User: How does this 70-residue minibinder sit on its target, a bacterial Rrf2 family transcriptional regulator?

Target: MLKISSSGEYALLLVKHLIHNPGTHTINAISEKLGIKEPFLRKTANKLEKTGIIISHKGRYGGVELVKKDISVYDILSAVGEDLSIAVCSHGTCSSSETCGITPTIANIQRGFDTILKITRL

Starting design: NESELEELIKELEKLLNELSELYSEYSDEFNKFINPVKNSKISSEKFIIFFRGMIKVLKIILKLSKKKKQ

Structure prediction before any mutation:
Amino acid sequence: MLKISSSGEYALLLVKHLIHNPGTHTINAISEKLGIKEPFLRKTANKLEKTGIIISHKGRYGGVELVKKDISVYDILSAVGEDLSIAVCSHGTCSSSETCGITPTIANIQRGFDTILKITRL
Amino acid sequence: NESELEELIKELEKLLNELSELYSEYSDEFNKFINPVKNSKISSEKFIIFFRGMIKVLKIILKLSKKKKQ
Repeated sequence: MLKISSSGEYALLLVKHLIHNPGTHTINAISEKLGIKEPFLRKTANKLEKTGIIISHKGRYGGVELVKKDISVYDILSAVGEDLSIAVCSHGTCSSSETCGITPTIANIQRGFDTILKITRL
Repeated sequence: NESELEELIKELEKLLNELSELYSEYSDEFNKFINPVKNSKISSEKFIIFFRGMIKVLKIILKLSKKKKQ
């Protein structure tokens, strides 16, 4: 089910920051600029690194750097594992016939939402 | 409840109209989405939760899009 987490929001802010501030930046510097505590940013950055959106540089002058510059909101949220689907009824959670009977309407809304996310940039 | 659903739909329409203005080259995509949202009178609690999630995401996108010229 679609529920944007703090991780999703932090991912959008982090990537936006790196798009507008090229080069390598420490998590501490980004934390101070964005007002997001370091542990949450490190968790978010790890997810973005695993998907190839950012890269981490080790050492004294290390930090994170944006690798993929042409990236949509859809790509960012997917990379941090946000469930962008309406599919409330993946299994056993949909017991209402009213909810199950609206599948064409749900599909249209999901398609439209996905399209909007894919066209938006930071 | 149905009153909450109507409020969520109105807020979604407002957000989509604002985003359509910011992304004017994609206004057709936003307009195609607005009508299904307006006409989705589904009183399921699960669907209301999804609409709340959509509003939250769209508000973040709108906020970040308005500030991209810093």

Expert: The binder's helix 2 lays Phe30 and Phe33 against the target helix spanning Ile109 to Ile119. Its helix 3 runs from the target's N-terminal Met1, Leu2 and Ile4 across to Leu12, Lys16 and Leu122. All structures and binding effects here are computed estimates, not measurements.

User: Binder loop residue Tyr26 touches target Ile119, Phe33 covers target Ile109, Gly112, Phe113 and Ile116, and Lys56 in helix 3 meets target Ile4. Is predicted binding lost with Tyr26Trp + Phe33Asn + Lys56Tyr?

Expert: It declines, and the variant cannot be placed reliably on the target. Putting a small polar side chain at 33, over a hydrophobic patch, is a plausible cause, though the swaps are not separated.

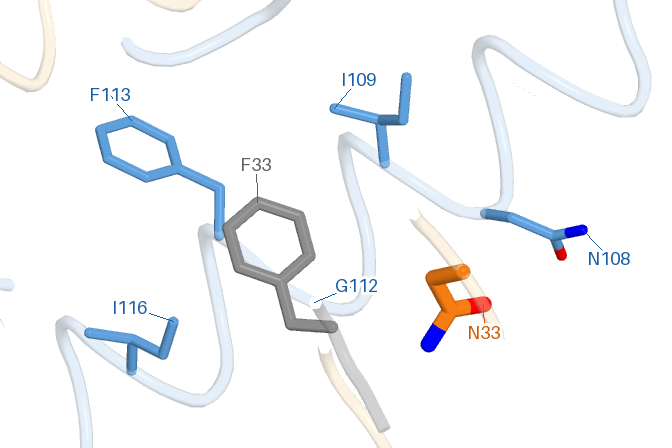
Phe33Asn laid onto the starting pose near target Ile109, Phe113 and Ile116, with the old side chain gray, the new one orange and target residues blue. Each close-up shows one of several predicted models, with close polar atoms joined by dashes; the text goes by what most predictions agree on, which may be fewer bonds.

User: Binder loop residue Ile42 touches target Thr105. In helix 3, Phe47 meets target Ile86 and Ile109, and Ile49 meets target Met1. What happens with Ile42Val + Phe47Leu + Ile49Val?

Expert: Predicted binding is roughly unchanged, so the start remains the running best. Val42 has no stable contact, Leu47 grazes target Ile109, and Val49 keeps target Met1. The extra bulk seems dispensable.

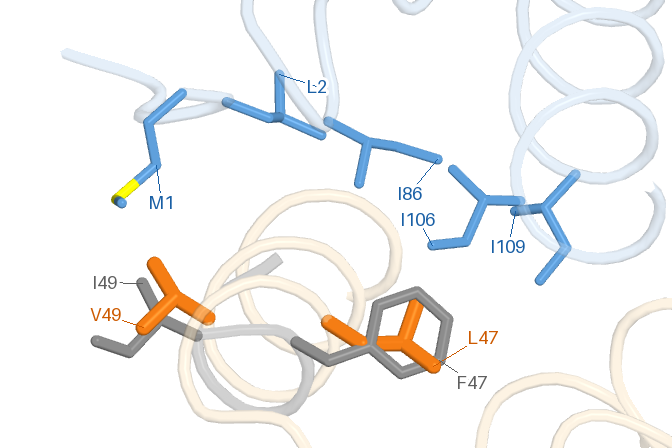
Phe47Leu and Ile49Val near target Met1, Ile86 and Ile109.

User: In binder helix 3, Gly53 grazes target Leu2, Val57 contacts target Ile4 and Phe113, and Lys67 brushes target Lys16. Claim: Gly53Glu + Val57Ile + Lys67Glu beats the running best. Agree or disagree?

Expert: Agree, it is predicted to bind better and becomes the running best. Glu53 lies against target Leu2 and Lys3 and hydrogen-bonds to the Ile4 backbone. Ile57 adds target Leu2, and Glu67 makes a backbone hydrogen bond with target Lys16. Fuller packing and the removal of a like charge near that lysine may both help.

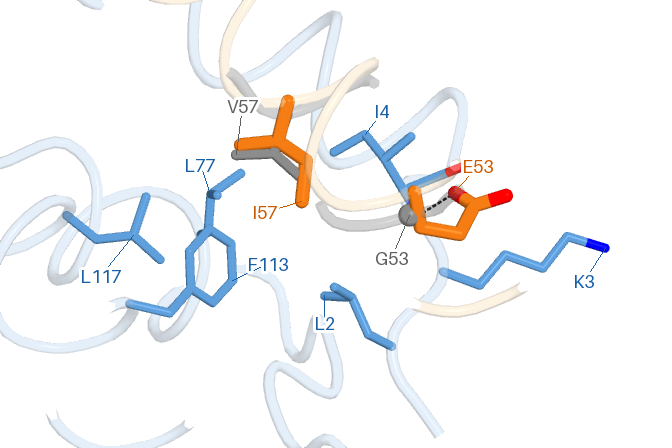
Val57Ile and Gly53Glu beside target Leu2, Lys3, Ile4 and Phe113.

User: Binder loop residue Tyr23 touches target Thr120 and hydrogen-bonds to the Arg121 backbone, while Glu53 and Ile57 hold the target's N-terminus. Describe the change in predicted affinity from Tyr23Ala + Glu53His + Ile57Gln.

Expert: It falls sharply, and no dependable binding arrangement emerges. The swaps threaten two hydrogen bonds and put a polar group among hydrophobic residues, any of which could matter.

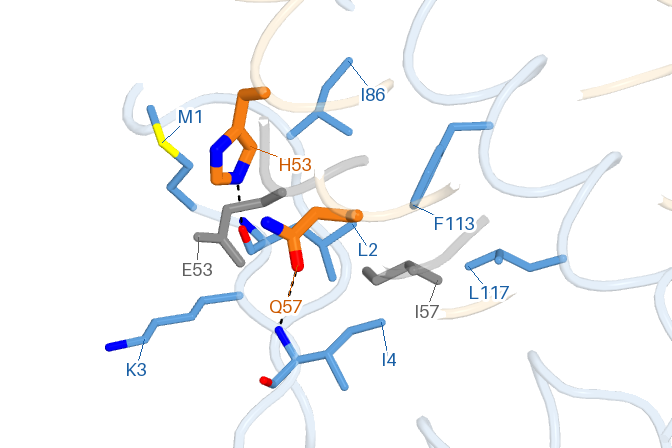
Ile57Gln and Glu53His with target Leu2, Lys3, Ile4 and Phe113.

User: Pro36 in binder helix 2 contacts target Asn108, and Lys46 in helix 3 skims target Met1. Does Pro36His + Lys46Glu retain, exceed or fall short of the running best's predicted binding?

Expert: It exceeds it, and both swaps carry forward. His36 keeps target Asn108, and Glu46 settles against target Met1. Removing a proline may steady the helix, and glutamate may suit the target's amino terminus.

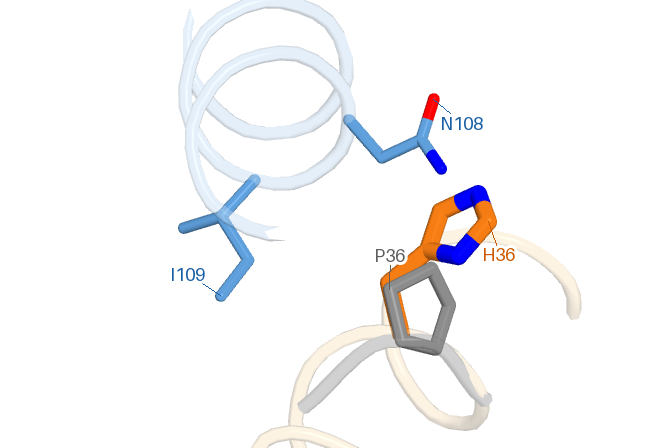
Pro36His next to target Asn108 and Ile109.

User: Binder loop residue Ser40 grazes target Thr105 and Ile109, and Ile61 in helix 3 rests on target Val73 and Thr120. Briefly: Ser40Tyr + Ile61Met and binding?

Expert: The pair impairs predicted binding. Tyr40 presses on both of serine's neighbours and Met61 adds target Leu117, but binder Tyr23 and Glu29 lose target Ile119. The new side chains may shift the fit elsewhere.

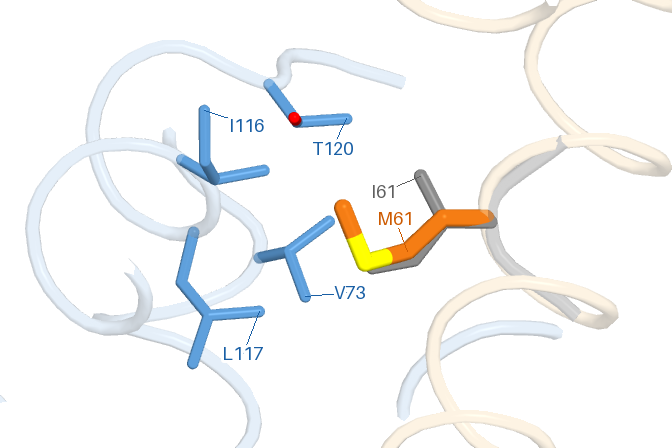
Ile61Met among target Val73, Leu117 and Thr120.

User: Binder Phe33 covers the patch around target Phe113, Phe50 in helix 3 touches target Leu2 and Ile86, and Ile61 meets target Val73 and Thr120. Is binding lost with Phe33Ile + Phe50Leu + Ile61Phe?

Expert: Yes, predicted binding declines steeply. Ile33 misses target Ile109, Leu50 keeps both partners, and Phe61 adds target Leu117. Binder Tyr23 loses its hydrogen bond to target Arg121. Position 33 may be underfilled and 61 crowded.

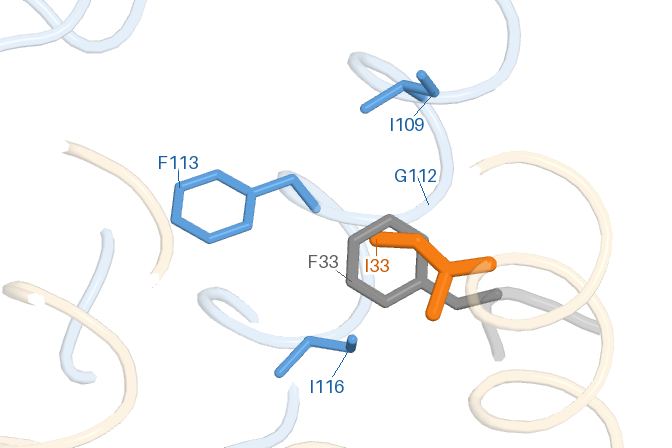
Phe33Ile facing target Ile109, Gly112, Phe113 and Ile116.

User: What happens if we go with Phe50Gln alone, replacing the binder ring that lies on target Leu2 and Ile86?

Expert: Predicted binding improves, making this the running best. Gln50 keeps both contacts, adds target Met1 and hydrogen-bonds to the target's Leu2 backbone. Glutamine probably fits because its stem can pack while its amide satisfies an exposed backbone group, which phenylalanine cannot do.

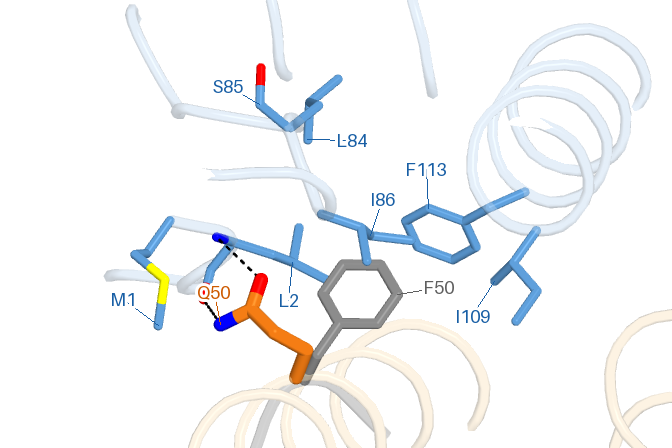
Phe50Gln beside target Met1, Leu2 and Ile86.

User: Ser65 in binder helix 3 just reaches target Arg121. Claim: Ser65Val is a better binder than the running best. Agree or disagree?

Expert: Disagree; it is predicted to be about equal and is not kept. Val65 only brushes target Thr120, Arg121 and Leu122, probably burying too little surface to matter.

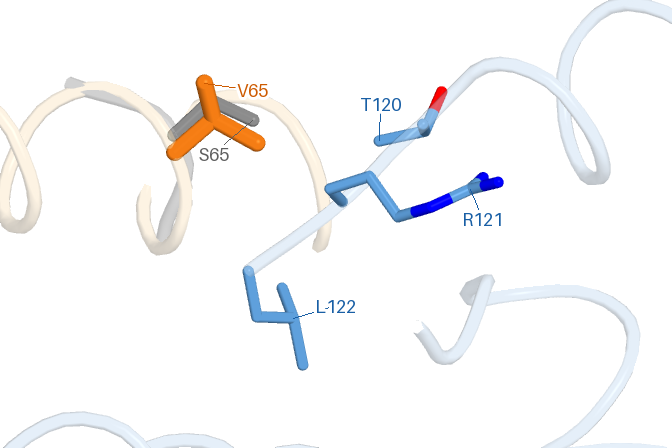
Ser65Val near target Thr120, Arg121 and Leu122.

User: Binder Tyr26 leans on target Ile119, and Glu67 on target Lys16. Describe the change in predicted affinity from Tyr26Met + Glu67Gln.

Expert: It falls. Met26 keeps target Ile119, but Gln67 hardly reaches target Lys16, and binder Tyr23 slips off target Ile119 and Thr120. The ring may brace the loop, and the negative charge may attract the lysine.

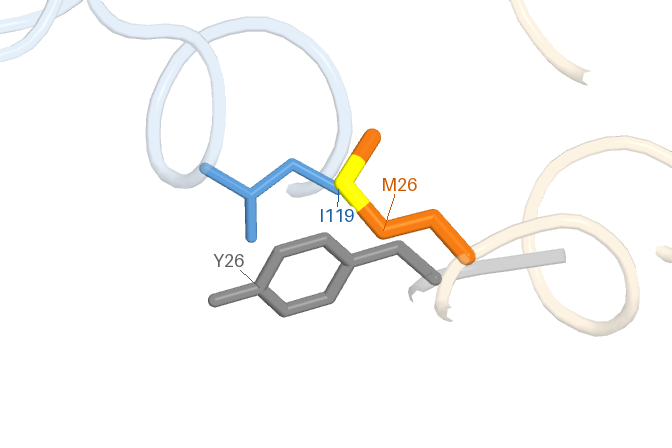
Tyr26Met against target Ile119.

User: Binder Ile57 nestles among target Leu2, Ile4 and Phe113. Does Ile57Ser retain, exceed or fall short of the running best's binding?

Expert: It falls short in the prediction. Ser57 still touches target Ile4 and Phe113 and hydrogen-bonds to the Leu2 and Ile4 backbone. However, binder Glu53 loses its own bond to target Ile4, and both it and Gln50 stop packing against target Leu2. The new hydrogen bonds apparently do not repay those losses.

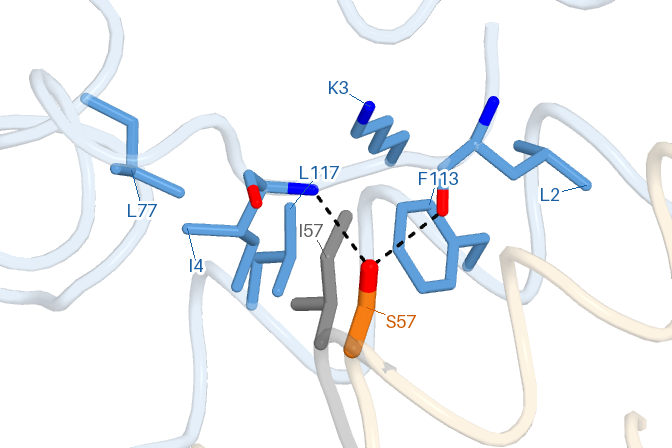
Ile57Ser among target Leu2, Ile4 and Phe113.

User: Binder Tyr26 contacts target Ile119, Phe33 covers the patch around target Gly112, and Glu67 meets target Lys16. Briefly: Tyr26His + Phe33Tyr + Glu67Ala and binding?

Expert: The swaps impair modelled binding. His26 keeps its contact, Tyr33 keeps the patch and hydrogen-bonds to the target's Ile109 backbone, and Ala67 only skims target Lys16. Losing the charge at 67 may hurt again, or the hydroxyl may disturb a close fit.

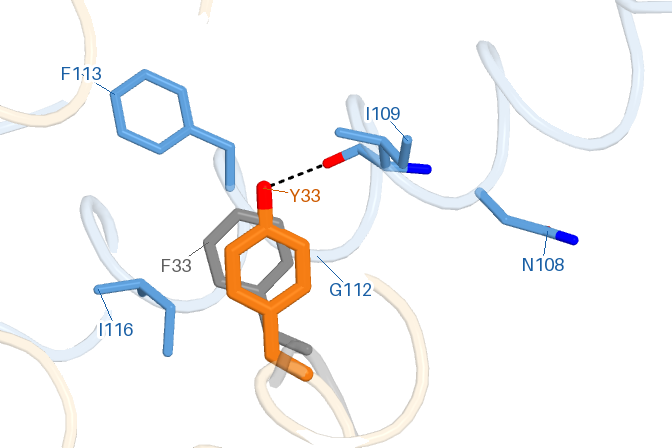
Phe33Tyr over target Ile109, Gly112, Phe113 and Ile116.

User: Binder Phe30 touches target Ile116, and Glu46 now only grazes target Met1, Cys89 and Ser90. Lys68, late in helix 3, rests on target Leu122. Is binding lost with Phe30Trp + Glu46Ala + Lys68Ala?

Expert: Yes, predicted binding drops greatly. Trp30 adds target Ile119 while binder Tyr23 and Glu29 lose it, and both alanines make only glancing contacts. Tryptophan may displace its neighbours, and a new salt bridge from binder Glu67 to target Lys16 does not rescue the variant.

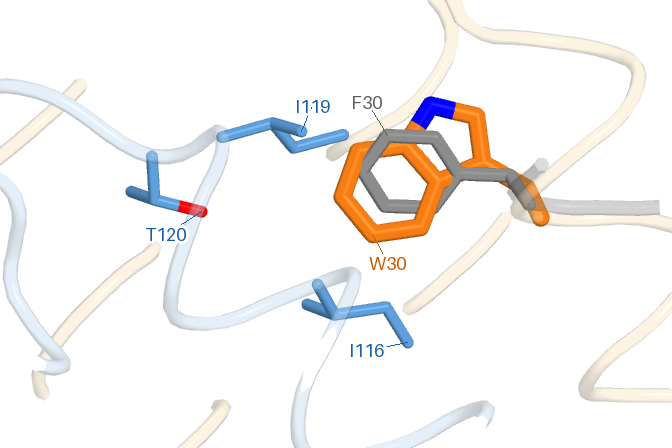
Phe30Trp near target Ile116, Ile119 and Thr120.

User: Binder Ser40 brushes target Thr105 and Ile109, Phe47 contacts target Ile86 and Ile109, and Lys68 touches target Leu122. What happens with Ser40Gln + Phe47Met + Lys68Ser?

Expert: Predicted binding improves, and this becomes the running best. Gln40 lies against target Ile109, Met47 makes only light contacts, and Ser68 hydrogen-bonds to target His20 and the Leu122 backbone. Those bonds may anchor the end of helix 3, though no swap is isolated.

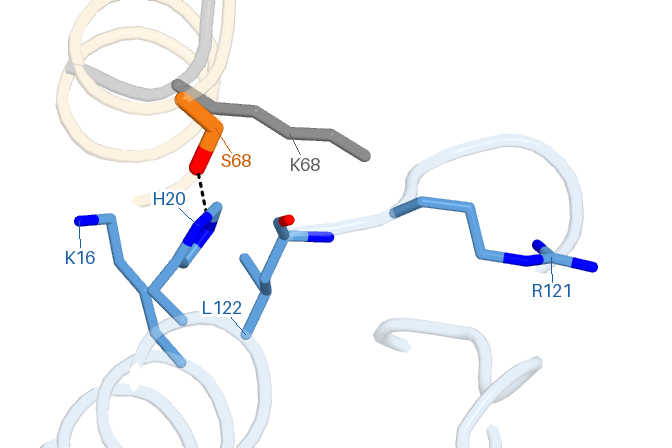
Lys68Ser beside target His20 and Leu122.

User: In binder helix 2, Phe30 meets target Ile116 and His36 meets target Asn108. Claim: Phe30Val + His36Arg beats the running best. Agree or disagree?

Expert: Disagree; it is expected to bind worse. Val30 keeps target Ile116 and Arg36 adds hydrogen bonds to target Asn108, while binder Phe51 loses target Ile109. The contacts explain little, though valine buries less surface and suits helices poorly.

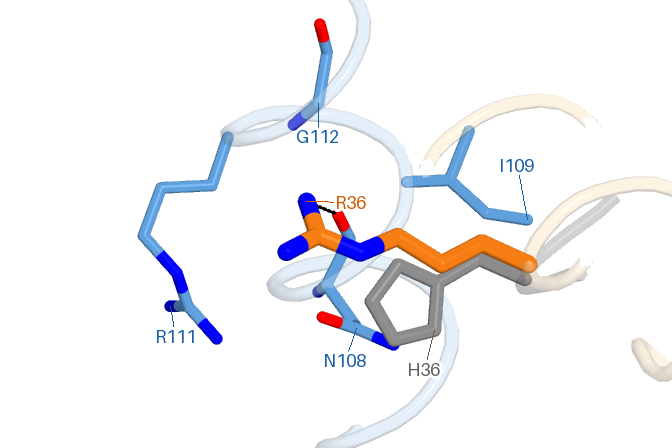
His36Arg near target Asn108 and Arg111.

User: Binder Gln50 touches target Met1, Leu2 and Ile86, and now bonds to the backbone of both Leu2 and Ala87. Further along helix 3, Ile60 meets target Glu9, and Leu64 meets target Leu12, Lys16 and Leu122. Describe the change in predicted affinity from Gln50Leu + Ile60Phe + Leu64Phe.

Expert: It falls a long way. Leu50 loses target Met1 and the hydrogen bonds, Phe60 stays on target Glu9, and Phe64 adds target Leu13. The missing amide is a likely cost, and the rings may also crowd the interface.

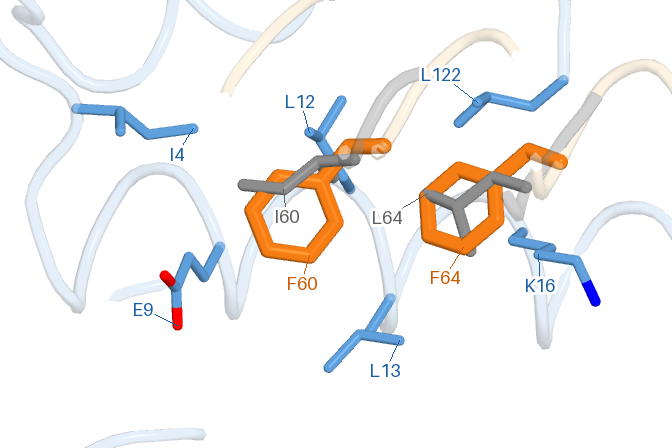
Leu64Phe and Ile60Phe by target Glu9, Leu12, Leu13 and Lys16.

User: Binder loop residue Gln40 rests on target Ile109. Does Gln40Trp retain, exceed or fall short of the running best's predicted binding?

Expert: It retains it, so Gln40 stays. Trp40 spreads over target Val88, Ile102, Thr105 and Ile106, but binder Ile42 loses the latter two. One set of contacts seems to replace another.

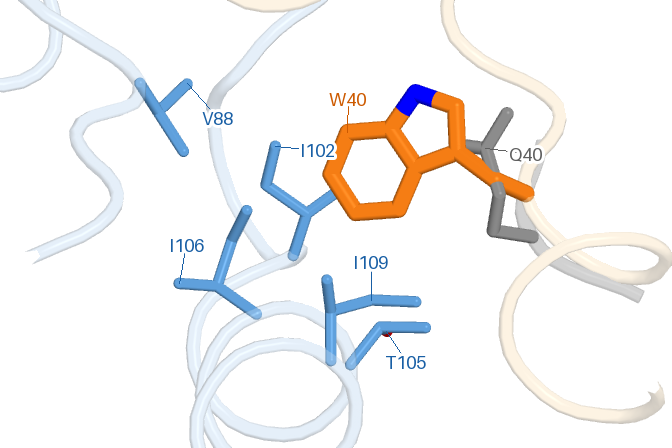
Gln40Trp among target Val88, Ile102, Thr105 and Ile106.

User: Which design is best overall?

Expert: The one carrying Pro36His + Ser40Gln + Lys46Glu + Phe47Met + Phe50Gln + Gly53Glu + Val57Ile + Lys67Glu + Lys68Ser. It is predicted to bind far better than the start, with a confidently modelled interface.

Final design: NESELEELIKELEKLLNELSELYSEYSDEFNKFINHVKNQKISSEEMIIQFREMIKILKIILKLSKESKQ

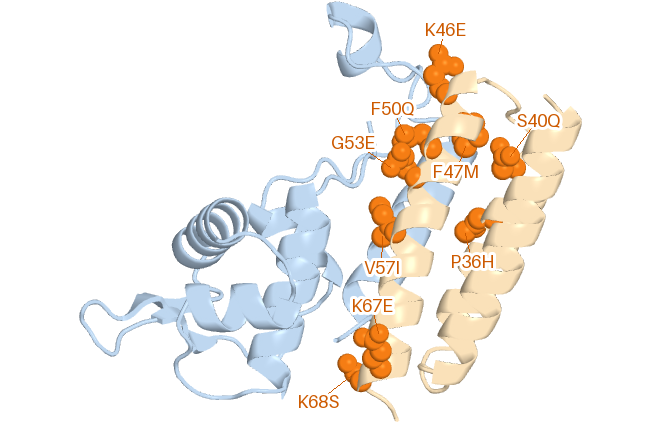
The whole final complex, with the target pale blue, the binder pale orange and side chains that differ from the start as orange spheres.

User: What does this target want from a binder?

Expert: The predictions favor a hydrophobic core of well-matched size: binder Phe30 and Phe33 on the target's Ile109 to Ile116 stretch, Ile57 between target Leu2, Ile4 and Phe113, Ile61 on target Val73, and Leu64 on target Leu12.

Around that core, they favor side chains that hydrogen-bond to the target's loop backbone: binder Gln50 and Glu53 at the target's N-terminus, and Tyr23 and Ser68 at its C-terminus. They also favor keeping binder Tyr26 on target Ile119 and an acid at 67 facing target Lys16. Binder positions 40, 42, 47, 49 and 65 look more tolerant.

They disfavor polar residues at 57, and variants that replace Phe30 or Phe33 or put rings at 60, 61 or 64, although the evidence for those latter positions comes from combined swaps. Extra contacts or hydrogen bonds may bring nothing when neighbours lose theirs.